# Side-chain substitutions in a nanobody against a DUF4174 protein

The starting design was a 116-residue nanobody modelled against a DUF4174 domain-containing protein from Aureimonas. Computation, not measurement, supplied every structure and every verdict on whether binding rose, fell or held.

Target sequence: MDFHLLAPVLLASGVAASAGSLDALRWENRVLLFVSSEGGAADAERQEAFLRGRERDLAERQMTVIAVRGQDVRVLAGKAPRDLSADALRRETRVGDAPFVAVLIGLDGGVKWTSRTPTPLDEINAVIDAMPMRRAGLDR

Starting nanobody: QVQLVESGGGLVRTGGSLRLSCAASGSLTPILQTKWYRQAPGLQREWIATITDEGGVVYASSVEGRFTGSRENEETVYLYLNNLEPEDTAVYYCEVAELIILRYYWGQGTQVTVSS

Numbering is sequential along each chain and follows no antibody scheme. The nanobody lay along a target strand, with Leu32 of CDR1 covering target Val111 to Thr114, and Gln33 and Lys35 hydrogen-bonding to the Thr114 backbone. In CDR3, Leu102 met target Val95 and Thr114, and Tyr104 met target Thr114 and Arg116. Framework Trp47 and CDR2 Val58 rested against a target helix, while Glu54 formed a salt bridge with target Lys112.

All substitutions were in the nanobody. Each mutant was built from and compared with the template, the best design up to that point.

## 1. Thr52→Trp

Thr52→Trp came out behind in the prediction. This CDR2 threonine had only grazed target Lys112 and Val127, and the mutant could not be placed reliably. The indole may have been too bulky for the space between strand and helix.

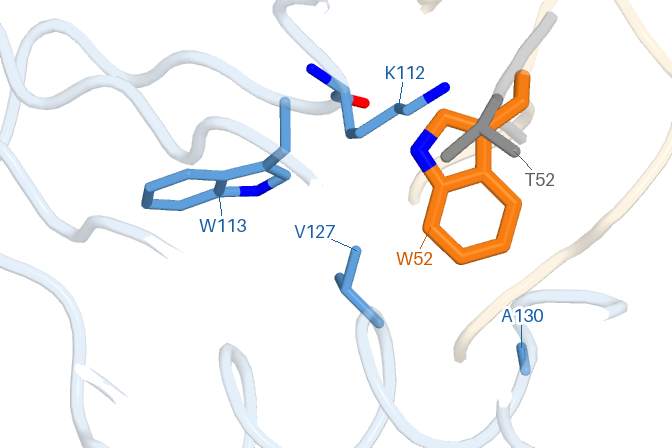
Thr52→Trp near target Lys112, Trp113, Val127 and Ala130, with the old side chain gray, the new one orange and target residues blue. Here and below, any dashes link polar atoms that lie close in one sampled model; only those that persist from model to model count as bonds in the text.

## 2. Val57→Asn

Val57→Asn was predicted to be deleterious. Val57, in CDR2, had no persistent contact with the target, so the contacts do not explain why the mutant's placement became uncertain.

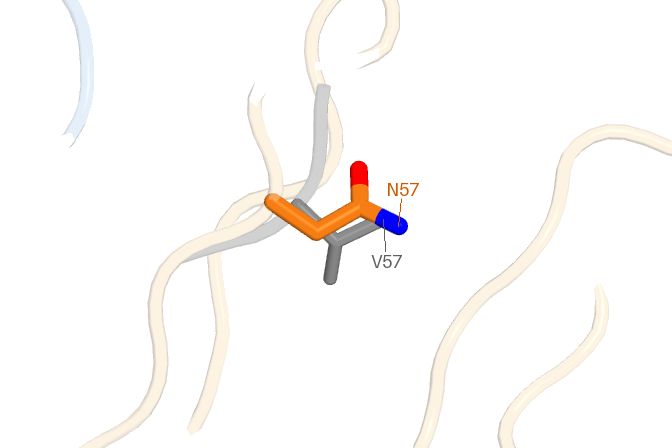
Val57→Asn laid onto the template's pose, with no target residue close enough to draw.

## 3. Gln33→Asn

Gln33→Asn brought a large predicted loss. The glutamine had lain against target Thr114 and hydrogen-bonded to its backbone, whereas the mutant had no dependable binding mode. Asparagine carries the same amide on a chain one carbon shorter, which suggests that reach mattered.

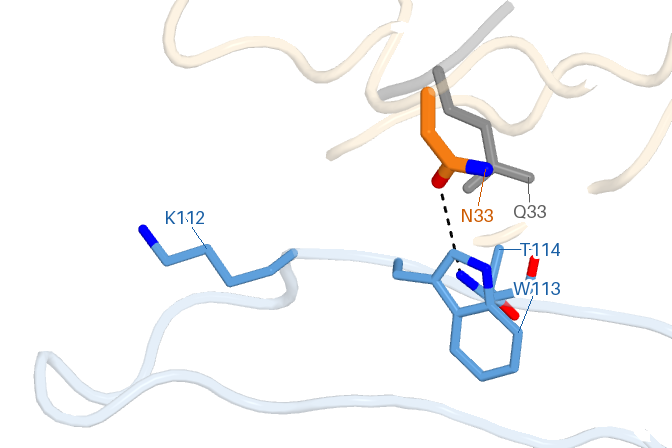
Gln33→Asn beside target Lys112, Trp113 and Thr114.

## 4. Leu32→Thr, Leu99→Tyr and Tyr104→Trp

Together, Leu32→Thr, Leu99→Tyr and Tyr104→Trp fell far behind in the prediction. Leu32 and Tyr104 had both engaged the target strand, while CDR3 Leu99 only brushed target Val111. A smaller, polar residue at 32 may have weakened the packing, but the mutant's position was unresolved and no substitution could be singled out.

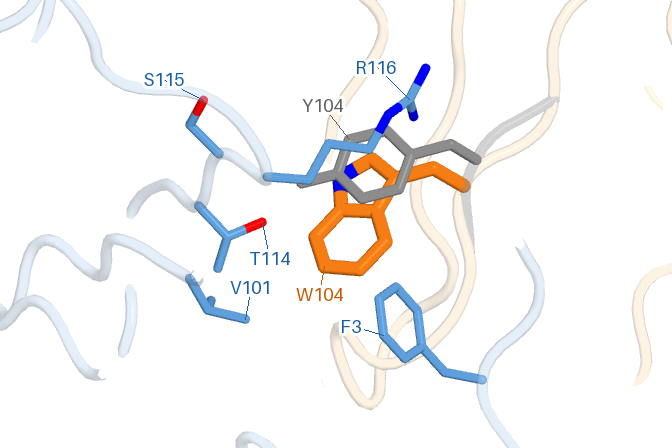
Tyr104→Trp near target Val101, Thr114, Ser115 and Arg116.

## 5. Leu32→Val and Tyr104→Pro

Leu32→Val with Tyr104→Pro was predicted to be strongly deleterious. No trustworthy complex emerged. Valine might fall short of the strand that leucine had covered, and proline, besides lacking the hydroxyl to bond with target Thr114, might distort CDR3.

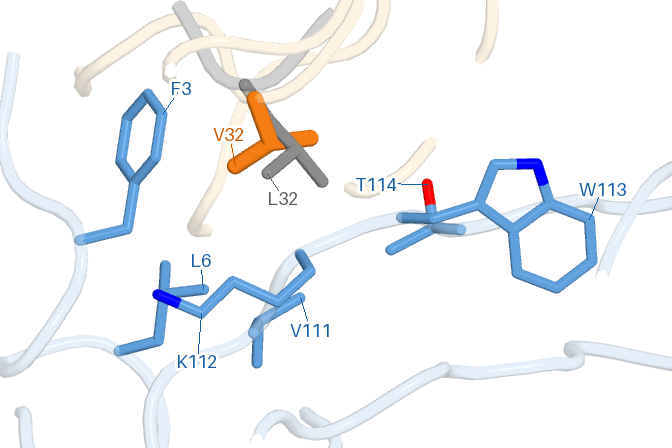
Leu32→Val near target Val111, Lys112, Trp113 and Thr114.

## 6. Tyr104→Thr

Tyr104→Thr came out ahead in the prediction and became the template. Threonine gave up the tyrosine's packing and hydrogen bond with target Thr114, and only skimmed target Arg116. However, the Leu102 backbone gained a hydrogen bond to that arginine. Removing the ring may have let CDR3 settle more favorably.

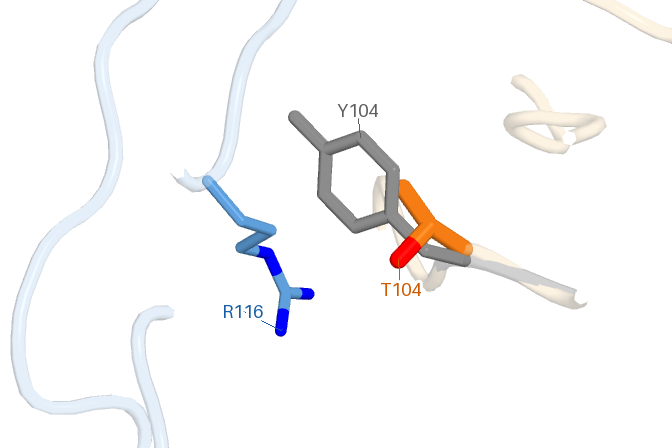
Tyr104→Thr beside target Arg116, with the old binder laid onto the new pose.

## 7. Gln33→Glu and Val58→Gly

Pairing Gln33→Glu with Val58→Gly gave a predicted gain, and both were carried forward. Glu33, similar in length to glutamine, kept contact with target Trp113, though the Thr114 contacts were absent from this model. Gly58 surrendered valine's packing against target Ala126 and Val127.

Elsewhere, Thr50 reached target Val127 and Lys35 reached target Trp113, while Glu54 lost its packing against target Lys112. Glycine may have allowed a closer approach to the helix, but its effect was not isolated.

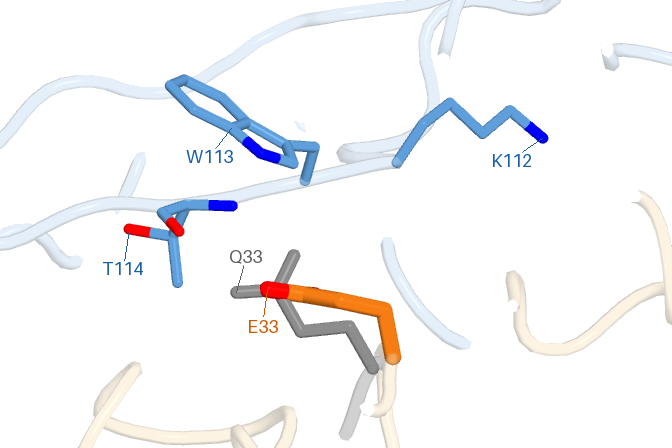
Gln33→Glu beside target Lys112, Trp113 and Thr114.

## 8. Ile101→Asp

Ile101→Asp was predicted to be beneficial and joined the template. Old and new side chains at this CDR3 position made only marginal contact with target Arg94 and Arg116. A carboxylate plausibly suited these positive neighbors better than a hydrocarbon did.

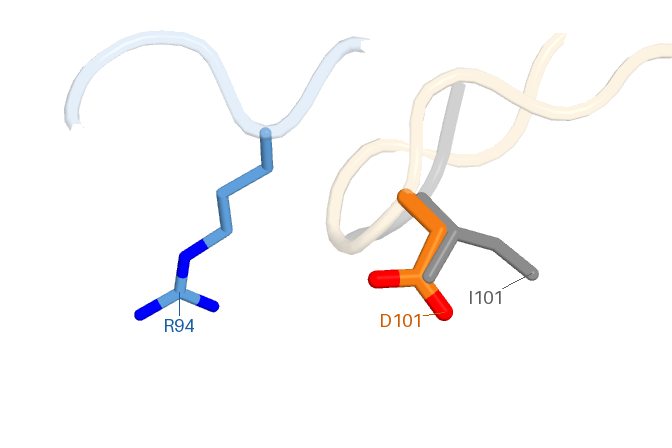
Ile101→Asp near target Arg94.

## 9. Leu102→Ser and Thr104→Ser

A large predicted loss followed Leu102→Ser with Thr104→Ser. Ser102 touched target Val101 and hydrogen-bonded to target Thr114, but the backbone bond to target Arg116 disappeared, and Ser104 made no lasting contact. Leu32 also slipped off target Val111 and Lys112. New interactions, including a salt bridge from Lys35 to target Glu123, apparently could not compensate. Serine may be too small at 102, although the substitutions were not separated.

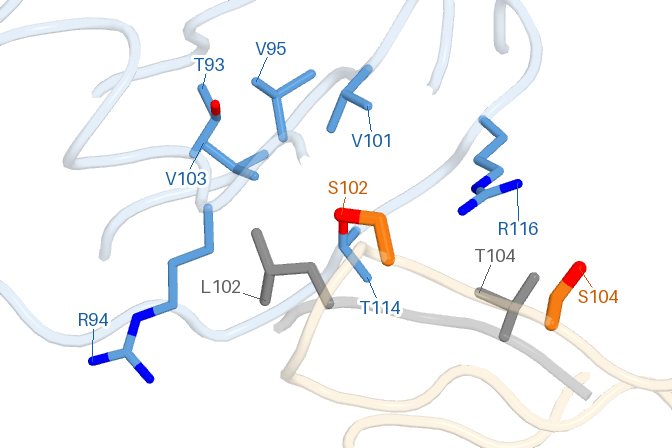
Leu102→Ser and Thr104→Ser near target Val95, Val101, Thr114 and Arg116.

## 10. Gly56→Tyr, Ala97→Gly and Asp101→Ser

The mutant combining Gly56→Tyr, Ala97→Gly and Asp101→Ser came out behind in the prediction. In CDR2, Tyr56 lay against target Ala130 and Pro132, where glycine had made little contact, while Glu54 lost Pro132. CDR3 positions 97 and 101 stayed peripheral. Arg103 moved close to target Arg116, so repulsion and the missing Asp101 charge were both possible causes.

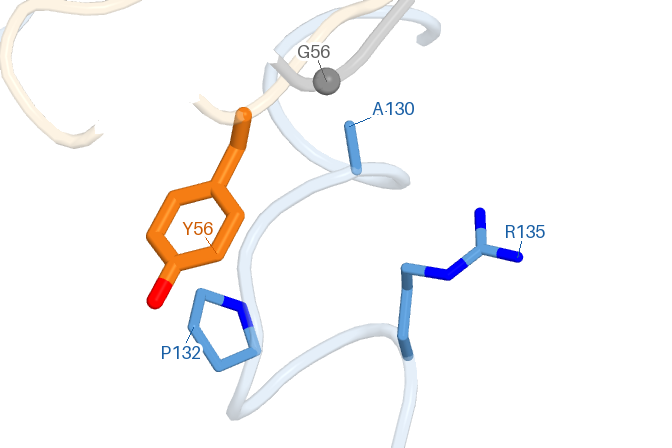
Gly56→Tyr near target Ala130, Pro132 and Arg135.

## 11. Thr104→Tyr

The reversion Thr104→Tyr produced a predicted loss. Where threonine had been marginal, tyrosine spread over target Thr114, Ser115 and Arg116, hydrogen-bonding to Thr114 and the Ser115 backbone. These contacts do not explain the result, but it agreed with mutant 6 in favoring threonine.

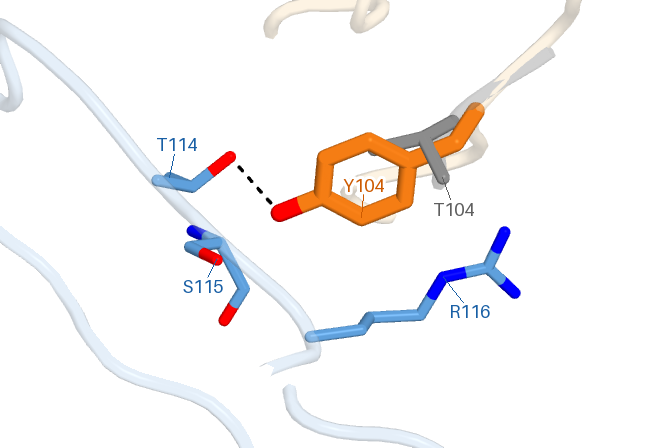
Thr104→Tyr beside target Thr114, Ser115 and Arg116.

## 12. Leu32→Ile and Asp101→Tyr

Leu32→Ile with Asp101→Tyr was predicted to be neutral, and the template stood. Ile32 still covered target Val111 to Trp113, although both it and Leu102 lost target Thr114. Tyr101, like aspartate, hardly engaged target Arg94 or Arg116. Unless opposing effects cancelled, a negative charge at 101 was not essential.

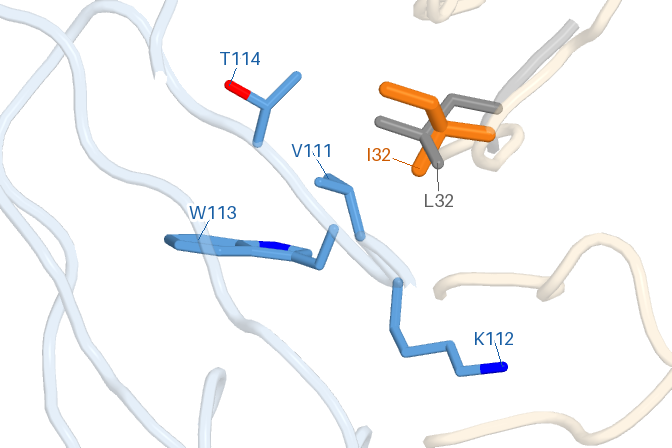
Leu32→Ile against target Val111, Lys112, Trp113 and Thr114.

## 13. Gly58→Val and Arg103→Thr

Gly58→Val and Arg103→Thr together left the mutant far behind in the prediction. Gly58 had been in slight contact with the target helix, as had CDR3 Arg103 with target Arg116, and the mutant could not be positioned with confidence. Since the starting design had accommodated Val58, losing Arg103 may have contributed, though its sparse contacts offer no mechanism.

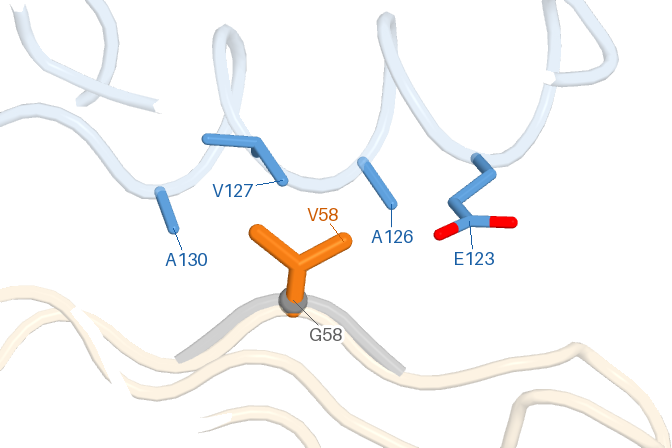
Gly58→Val laid onto the template's pose, near target Glu123, Ala126, Val127 and Ala130.

## 14. Ile31→Gly, Glu33→Gln and Ile100→Arg

Ile31→Gly, Glu33→Gln and Ile100→Arg jointly yielded a predicted gain and formed the new template. Position 31 in CDR1 remained clear of the target. Gln33 touched target Trp113 and bonded to the Thr114 backbone, as Glu33 did in this comparison. In CDR3, Arg100 placed a positive charge near target Arg94, which isoleucine had only grazed.

The larger changes lay elsewhere. Leu99 took over from Leu32 against target Val111 and Lys112, Leu32 also left target Trp113, and Lys35 gained a salt bridge with target Glu123. This rearrangement may have outweighed any repulsion, but it could not be assigned to one substitution.

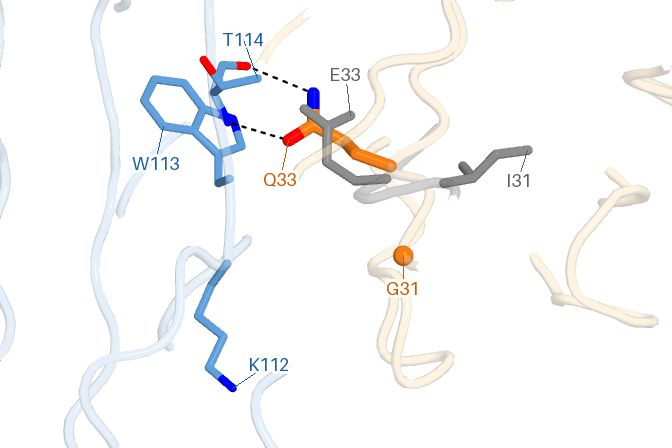
Glu33→Gln and Ile31→Gly, with target Lys112, Trp113 and Thr114.

## 15. Gly58→Val and Arg100→Ile

Reverting with Gly58→Val and Arg100→Ile was predicted to be deleterious. Ile100 removed the like-charge pairing with target Arg94, and Val58 again met target Ala126 and Val127, but Thr50 lost Val127. Mirroring mutant 7, this suggested that valine held CDR2 away from a better fit, although position 100 may also have contributed.

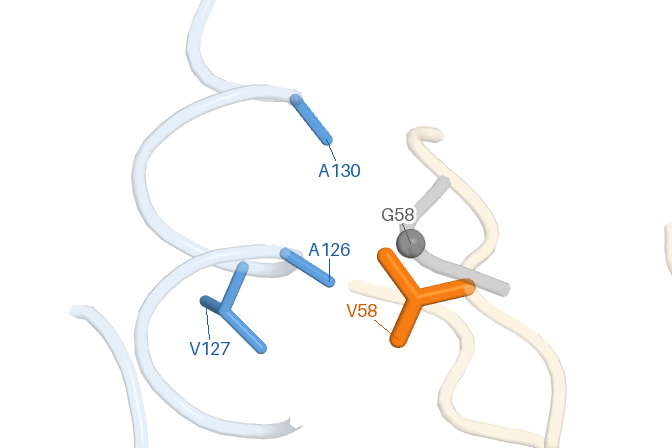
Gly58→Val beside target Ala126, Val127 and Ala130.

## 16. Leu102→Tyr

Leu102→Tyr came out level in the prediction and was not retained. Tyrosine preserved leucine's contacts, extended to target Thr93, Arg94, Val101 and Val103, and hydrogen-bonded to the Thr93 backbone. Meanwhile, Lys35 lost its bond to the target Thr114 backbone and Asp101 lost its salt bridge with target Arg94, which plausibly offset the added packing.

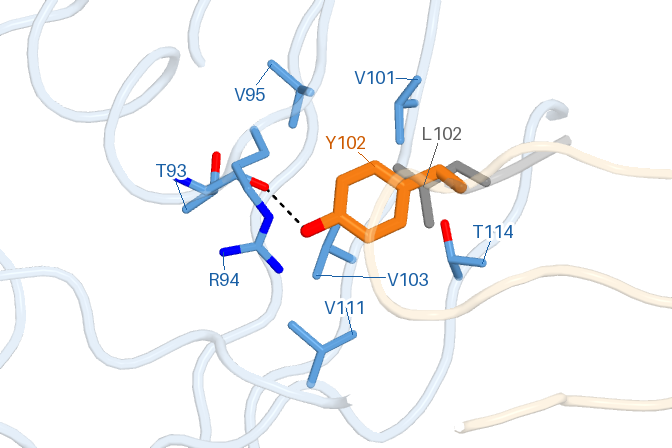
Leu102→Tyr among target Thr93, Arg94, Val95, Val101, Val103 and Thr114.

## 17. Lys35→His

Lys35→His caused a large predicted loss. Histidine retained the contact with target Trp113 and the bond to the Thr114 backbone, but not the salt bridge with target Glu123. Being shorter and mostly uncharged, it probably could not link strand and helix as lysine had.

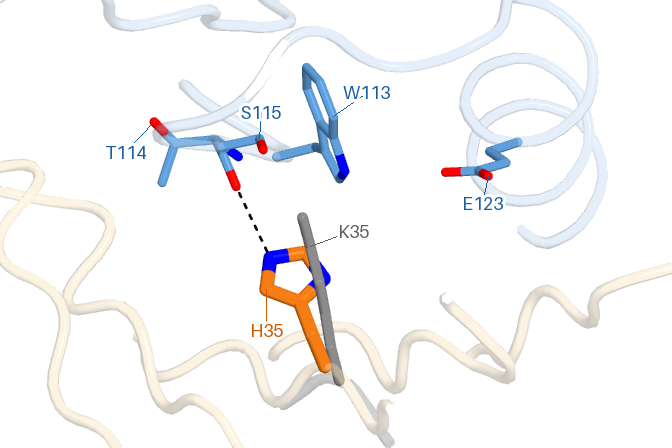
Lys35→His near target Trp113, Thr114, Ser115 and Glu123.

## What the predictions favor

Mutant 14 was the best design, far ahead of the start in the prediction and with a confidently modelled interface. It carried Ile31→Gly, Val58→Gly, Ile100→Arg, Ile101→Asp and Tyr104→Thr.

Final nanobody: QVQLVESGGGLVRTGGSLRLSCAASGSLTPGLQTKWYRQAPGLQREWIATITDEGGVGYASSVEGRFTGSRENEETVYLYLNNLEPEDTAVYYCEVAELRDLRTYWGQGTQVTVSS

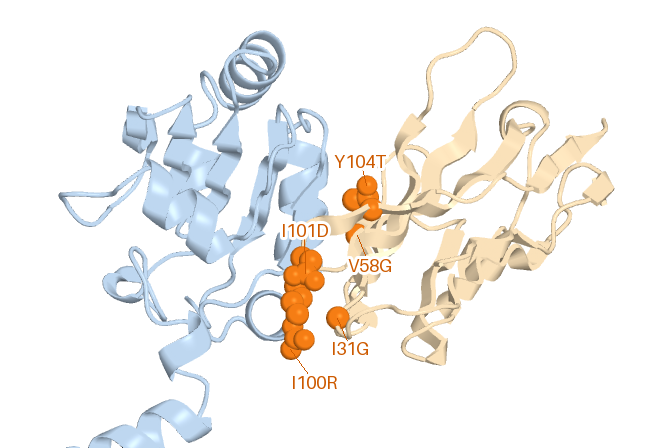
The final complex, with the target pale blue, the nanobody pale orange and side chains that differ from the start as orange spheres.

The predictions favored an interface centered on the target strand from Val111 to Arg116. Its Thr114 backbone was best served by long polar side chains, Gln33 and Lys35, with the lysine also pairing with target Glu123. Hydrophobic cover came from Leu99 over target Val111 to Trp113, and from Leu102, or equally tyrosine, against target Val95 and Thr114. Along the helix, Trp47 and Thr50 supplied the packing, apparently helped by glycine at 58. Glu54 and Asp101 complemented target Lys112 and Arg94, though the Asp101 charge appeared dispensable.

The predictions disfavored shorter side chains at 33 and 35, tryptophan at 52, asparagine at 57 and tyrosine at 104, despite that ring's broader contacts. Smaller residues at 32, 102 and 103 also warrant caution, although they fared badly only in combination with other substitutions.